# Tuning a nanobody against a Bdellovibrio KH domain

An arginine projects from a helix of this target, a KH domain-containing protein from Bdellovibrio, offering both a charge to pair with and a long stem to lean on. Nearby lie isoleucines, a strand and a glycine-rich loop.

Target sequence: MSEQEKLDARETGKKILHSILHEMLDHAEKVCVEYSVGDRTTVYKVNCHPQSLGQLIGSKGKNIGGIRAVISAMMARKGIRAIIEIPYVAHNNTRMEFSE

Starting nanobody: QVQLQESGGGLVQAGGSLRLSCTYSGQTDDIALLGWFRQAPGKERETVATIFTGDGHTQYADAVKGRFTISRDNAKDTVYLEMNSLKPEDTAVYYCASFSVISGRGLRWNWGQGTQVTVSS

A model of the two together, with the target as the first chain:
């Protein structure tokens, strides 16, 4: 696979991931998807409004786990190992604890 | 809701190793993520490592990648932080925390009391 084909695949993955999250999460305008390319791994980094973090992760982590599985399978067809990280999982939560 | 108790902290020389343990109990069925966090004097609390309960995916702060390993023993309701090649800048109080998602709506962080790790040069 050419470098241009890999670039196109990563951009497609970004768009699909963003679209899923935009439809799934409250405060959709705050959804941000970026990625970085390592030696053998593309790392998608996902941020959303802190109040939507529970929707992103889901009970027992089922939502983020499912999203990781789909994106990983889609990118693997293109020969690309992809993972998803949520860089602000804990650092911002002390100001946005919601007990209800 | 979730009670967390850390152990394994202490004084160690630079280059040494420590293993932290955190036992969690209570309303553990809704835990989506477990993690280790640290706070050095005069600094903000920062993420060290996290593990997702659904798929076992792990994330690490850049400063600890390759040196620290988070792992989980579901049978013992325990999460670990294996710390190797310790540096004086790793000196901090280390906290265990859980993140629970309740009925798809409720969000709750639960924090342990913390355990001191001191790395001397």
């Amino acid at each position: 696979m050419s470098e241009q084909e890999k670039l196109d695949a990563r951009e497609t993955g970004k768009k699909i991931l963003h679209s899923i999250l935009h439809e799934m999460l409250d405060h959709a305008e705050k959804v941000c998807v970026e990625y970085s390319v390592g030696d053998r791994t593309t790392v998608y980094k996902v941020n959303c409004h802190p109040q939507s973090l529970g929707q992103l992760i889901g009970s027992k982590g089922k939502n983020i786990g499912g999203i990781r599985a789909v994106i990983s399978a889609m990118m693997a067809r293109k020969g690309i190992r992809a993972i998803i990280e949520i860089p602000y999982v804990a650092h911002n939560n002390t100001r946005m604890e919601f007990s209800e | 809701q979730v009670q967390l108790q850390e152990s394994g902290g202490g004084l160690v020389q630079a280059g040494g190793s420590l293993r932290l343990s955190c036992t969690y109990s209570g309303q553990t069925d809704d835990i989506a993520l477990l993690g280790w966090f640290r706070q050095a004097p005069g600094k903000e609390r920062e993420t060290v490592a996290t593990i997702f309960t659904g798929d076992g995916h792990t994330q690490y702060a850049d400063a600890v990648k390759g040196r620290f390993t988070i792992s989980r023993d579901n049978a013992k309701d325990t999460v670990y932080l294996e710390m190797n090649s310790l540096k004086p800048e790793d000196t901090a109080v280390y906290y265990c925390a859980s993140f629970s998602v309740i009925s798809g709506r409720g969000l709750r962080w639960n924090w342990g009391q913390g355990t001191q790790v001191t790395v001397s040069s």

All structures and binding outcomes here are computational estimates, and none has been measured. Numbering runs sequentially along each chain, without an antibody scheme.

Initially, the binder's CDR2 sets F52 against target I57, I64, R68 and I86, while its D55 forms a salt bridge with R68. In CDR3, F99 covers target L53 and I57. Every edit is in the binder, and each candidate is compared with the baseline, the best design so far.

## D29->E, G54->S, R108->Q

Computed binding goes down. In CDR2, serine 54 replaces the glycine's backbone-to-backbone hydrogen bond to target K60 with one to the backbone of G61, perhaps a poor exchange. E29 still only grazes K60, and Q108 loses a marginal contact with target S99.

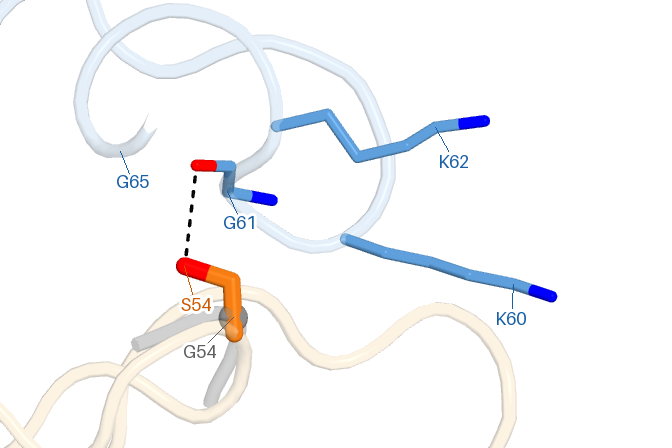
G54->S near target K60 and G61, with the old side chain gray, the new one orange and target residues blue. Throughout, dashed lines are the polar contacts of just the one model drawn; a bond that most other predictions lack is treated as absent in the text.

## D30->N, F99->L, V101->K

This candidate lowers computed binding, and no reliable pose emerges. Leucine offers target L53 and I57 less surface than phenylalanine, while lysine brings charge to where valine lay against target G54, G58 and S59. Either could matter; binder D30 only brushed target K60.

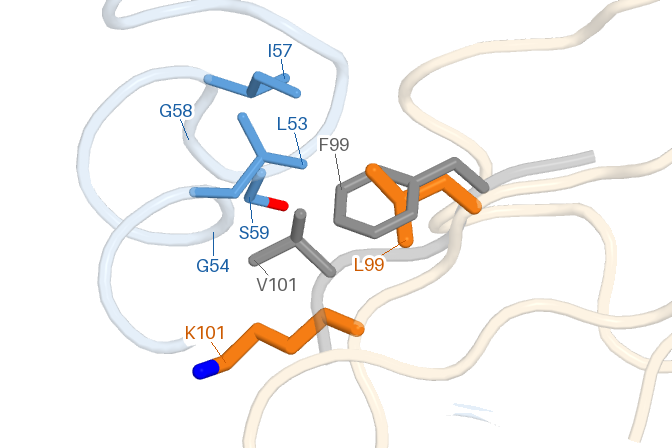
V101->K and F99->L with target L53, G54, I57, G58 and S59.

## D55->L, F99->L, V101->G

Computed binding goes down sharply, without a trustworthy pose. Leucine 55 cannot pair with target R68, and both CDR3 edits remove hydrophobic surface, so several contacts are probably weakened at once.

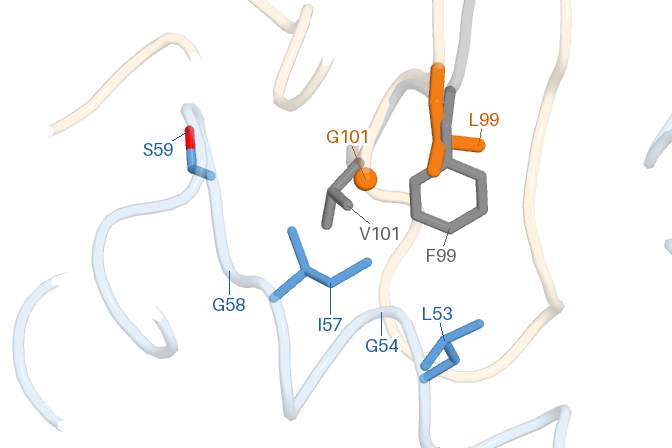
V101->G and F99->L beside target L53, I57 and G58.

## D29->E, Q59->N, R108->S

A large drop in computed binding follows, and the placement is uncertain. Binder Q59 lay against target E85 and hydrogen-bonded to the I86 backbone. The shorter asparagine may not reach, a likelier cause than the edits at the marginal positions 29 and 108.

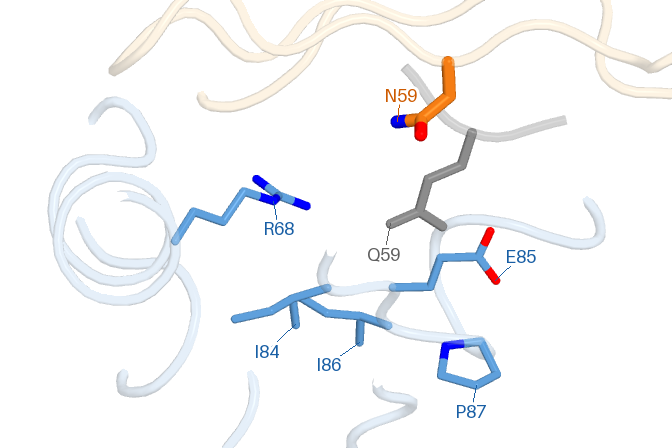
Q59->N near target E85 and I86.

## V101->L, G104->Y, W109->R

Computed binding falls, with no dependable pose. Arginine puts a charge where the binder's tryptophan covered hydrophobic target V89. Leucine changes the shape at 101, and tyrosine may restrict CDR3 at a glycine that made no lasting contact. Their effects cannot be separated.

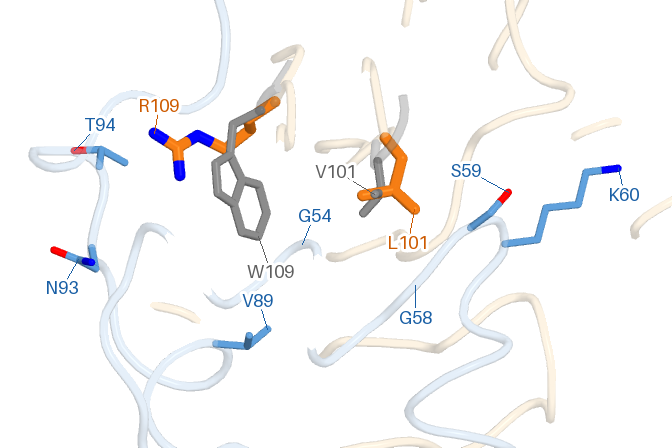
V101->L and W109->R with target G54, G58, S59 and V89.

## H57->F, L107->R, W109->Y

Computed binding goes up, and this candidate becomes the baseline. In CDR2, F57 gives up histidine's hydrogen bond to the target I84 backbone but spreads across R68, I83, I84 and E85, where a nonpolar ring plausibly fits well.

In CDR3, leucine 107 touched target Q51 and G54. Arginine keeps Q51, adds a salt bridge to E97, and hydrogen-bonds with P50 and S99. Position 109 moves from target V89 to M96. Any of these changes could contribute.

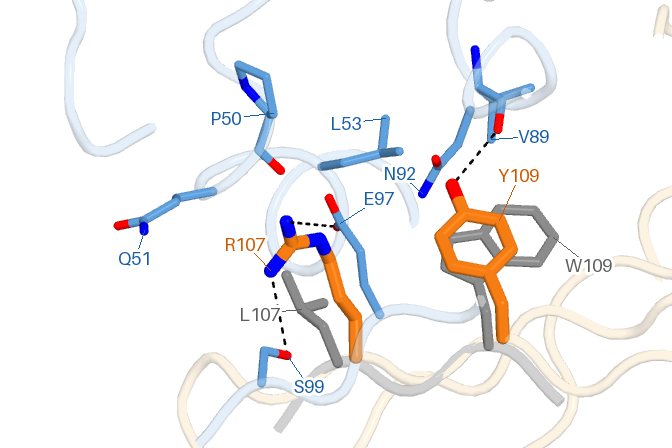
L107->R and W109->Y among target P50, Q51, V89, E97 and S99.

## D29->G, R107->H, Y109->D

Computed binding holds about level, so the baseline stays. H107 trades arginine's polar network for packing on target T94 and M96, D109 only skims N92 and T94, and G29 remains peripheral. Binder W111 loses M96, while Q59 and R105 gain packing on target I86 and Q55. The arginine's network appears replaceable.

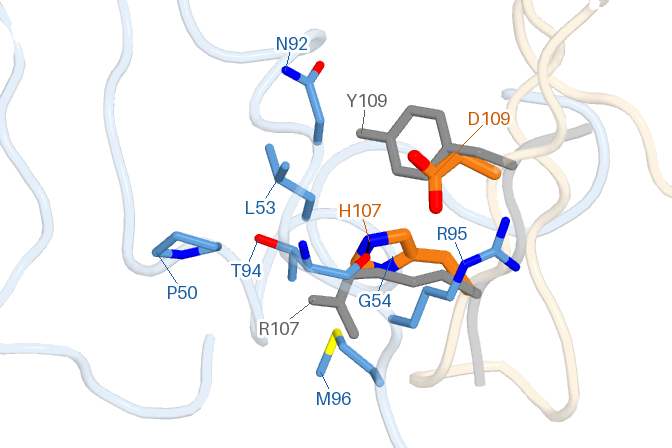
R107->H and Y109->D near target N92, T94 and M96.

## V101->Y, R107->S, Y109->W

Computed binding rises, and these edits join F57 in the baseline. Y101 lies over target G54, Q55 and G58, gaining Q55 and giving up valine's S59 contact. Glycines leave the backbone exposed, which may suit a flat ring.

The restored W109 leaves target M96 for V89 and A90, and binder Q59 adds packing on I86. S107 makes only glancing contacts, so better packing elsewhere seems to outweigh the lost salt bridge.

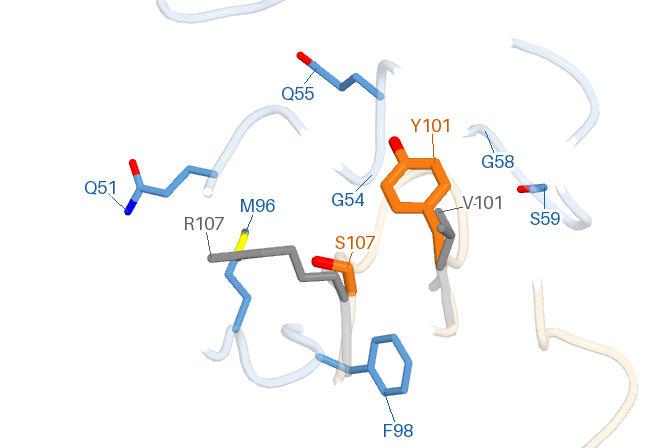
R107->S and V101->Y with target G54, Q55, G58 and F98.

## F57->M, F99->N, Y101->E

Computed binding drops steeply, and no convincing pose is found. The binder loses the ring against target R68 and the strand, along with those covering L53 through G58. Flexible or polar replacements probably cannot supply the same packing.

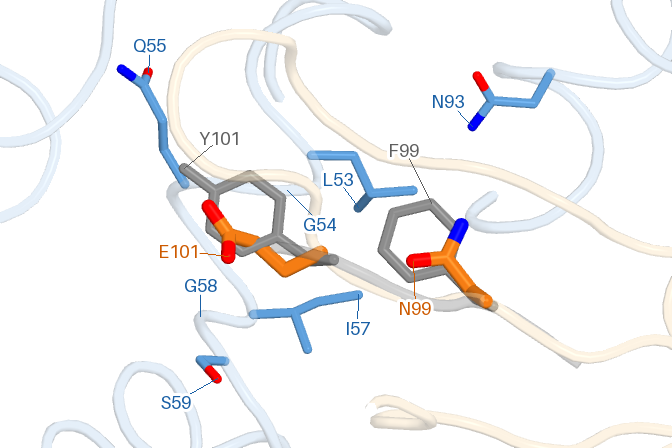
Y101->E and F99->N beside target L53, G54, Q55, I57 and G58.

## F99->N, G106->S, S107->E

Computed binding is essentially unchanged, and the baseline stands. N99 makes no lasting contact, but the pose shifts and binder Y101 takes over target L53 and I57, leaving G58. Target V89 passes from W109 to F52, S106 hydrogen-bonds to the target P50 backbone, and E107 stays marginal. F99 thus seems dispensable when another ring covers its patch.

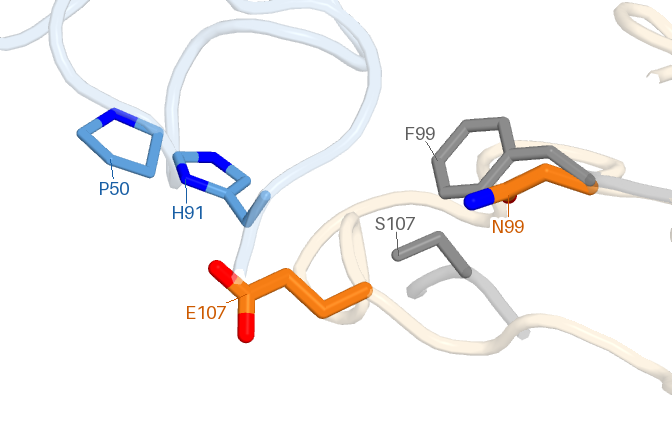
S107->E and F99->N near target P50 and H91, with the old binder laid onto the new pose.

## A32->R, I102->L, S103->G

Computed binding goes down a long way, leaving the pose unresolved. In CDR1, the small A32 sat against target K60, where arginine could bring crowding and charge repulsion. Binder positions 102 and 103 had no stable contacts, though they may shape CDR3.

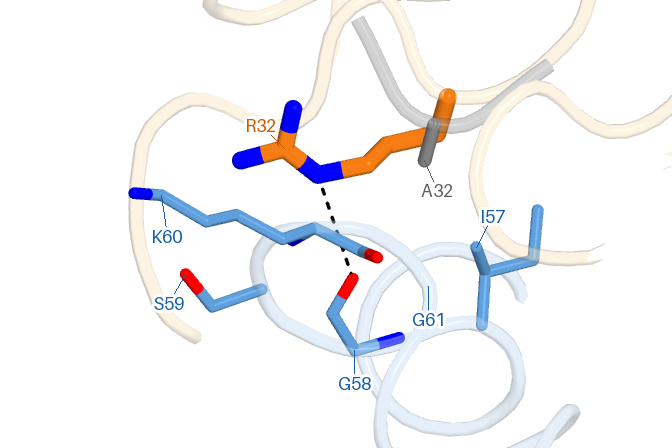
A32->R beside target S59, K60 and G61.

## D55->E, S100->N, R108->K

The result is a large fall in computed binding. E55 keeps the salt bridge to target R68 but loses aspartate's packing on G65. K108 leaves target F98 and only grazes E97, while N100 remains out of contact. Binder A32 loses K60, and Q59 gains a hydrogen bond to R68. These modest changes do not fully explain the drop.

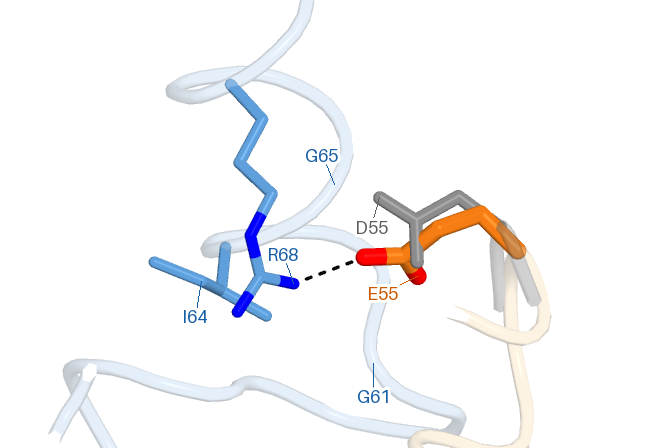
D55->E near target G65 and R68.

## F52->G, G104->S, W109->R

Computed binding goes down heavily, with no credible pose. Glycine removes the ring nestled among target I57, I64, R68 and I86, probably leaving a cavity. Arginine again replaces the tryptophan on target V89 and A90, while binder position 104 had no stable contact to lose.

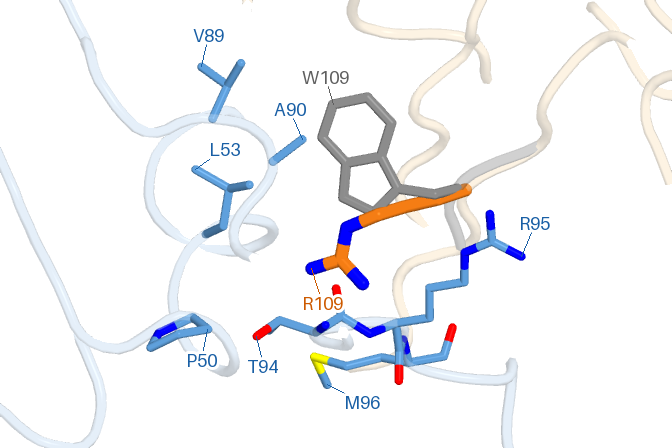
W109->R near target V89 and A90, with the variant laid onto the earlier design's pose.

## D29->G, A32->D, F99->Y

Computed binding declines sharply. G29 and D32 form hydrogen bonds with target K60, and Y99 keeps its packing while bonding to the target G54 backbone. But the pose shifts: binder L33 and T50 gain target Y88, F52 exchanges R68 and I86 for G61, and D55 loses G65. The new hydrogen bonds apparently cannot repay the disturbed CDR2 packing.

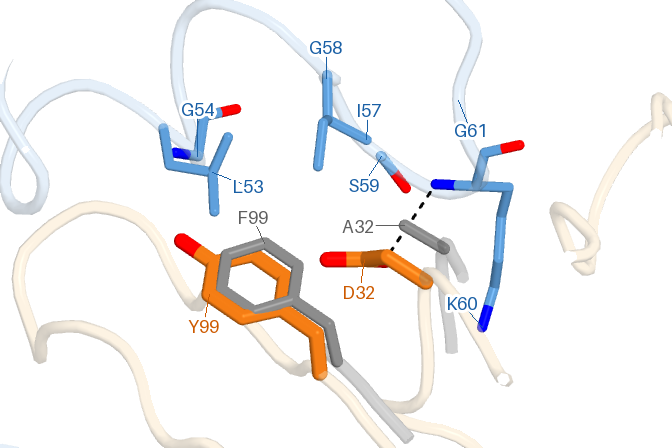
F99->Y and A32->D with target L53, G54, I57, S59 and K60.

## T53->E, D55->T, F99->V

Here computed binding is far lower, and the pose is undetermined. Threonine 55 cannot form the salt bridge to target R68, and valine 99 offers less cover for L53 and I57. Glutamate 53 could in principle pair with target K60, which threonine only brushed, but no rescue is evident.

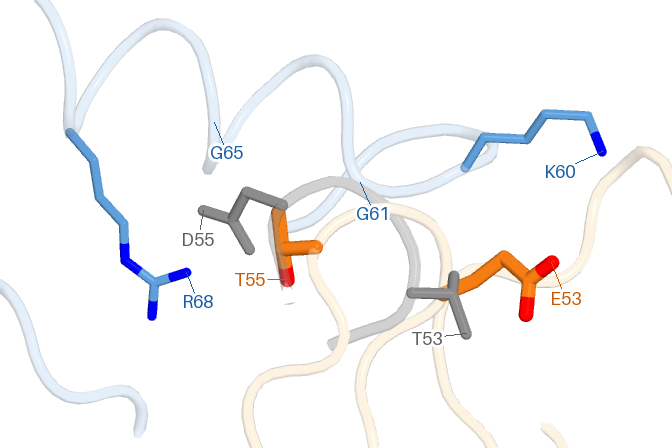
D55->T and T53->E near target K60, G65 and R68.

## G54->I, Y101->I, I102->R

Computed binding goes down. Like serine earlier, isoleucine 54 touches target G61 and loses the backbone bond to K60. I101 gains target I57 and S59 but loses Q55, and R102 finds no partner. Binder D55 also slips off G65, and new contacts from D29 to K60 and W109 to M96 seem not to compensate.

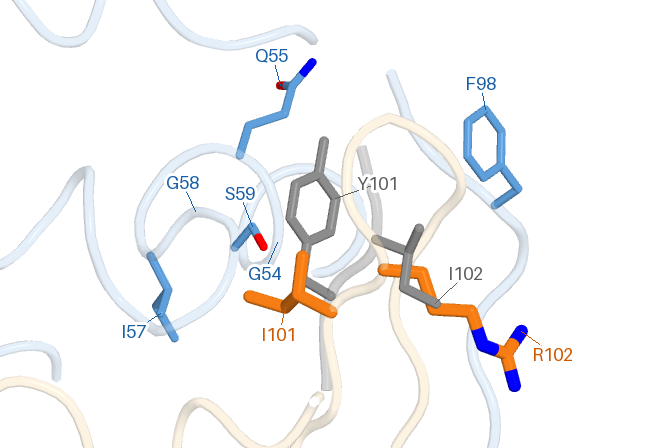
Y101->I and I102->R with target G54, Q55, I57, G58 and S59.

## The final design

The best design carries H57->F, V101->Y and L107->S, with W109 restored. Its computed binding is far above the start, and its interface is confidently predicted.

Final nanobody: QVQLQESGGGLVQAGGSLRLSCTYSGQTDDIALLGWFRQAPGKERETVATIFTGDGFTQYADAVKGRFTISRDNAKDTVYLEMNSLKPEDTAVYYCASFSYISGRGSRWNWGQGTQVTVSS

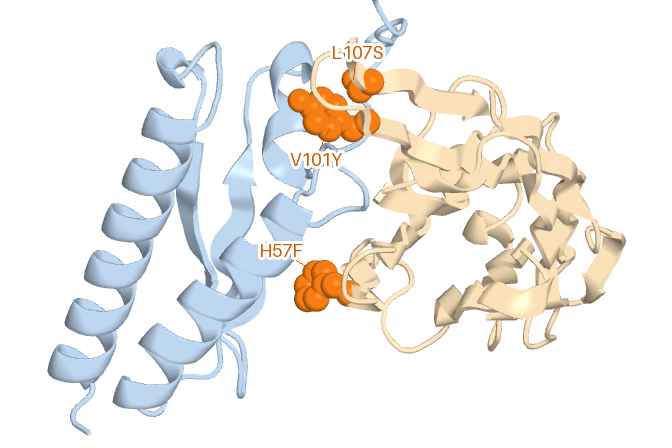
The whole final complex, with the target pale blue, the binder pale orange and side chains that differ from the start as orange spheres.

## What this target wants

Because edits came in groups, single-position preferences are inferences. In CDR2, the predictions favor F52 among the target's isoleucines, F57 against R68 and the strand, and a short acid, D55, paired with R68. Binder G54 and Q59 supply hydrogen bonds to the backbones of target K60 and I86, and the small A32 in CDR1 fits beside K60.

In CDR3, they favor rings at 99 and 101 over target L53 through G58, with W109 on V89 and A90. Position 107 accepts varied side chains, and 109 tolerates tyrosine or aspartate in some settings.

The predictions argue against arginine at 32 or 109, a side chain at 54, changes to F52, D55 or Q59, and stripping both rings from 99 and 101. Extra hydrogen bonds seem to offer little when they displace the aromatic packing.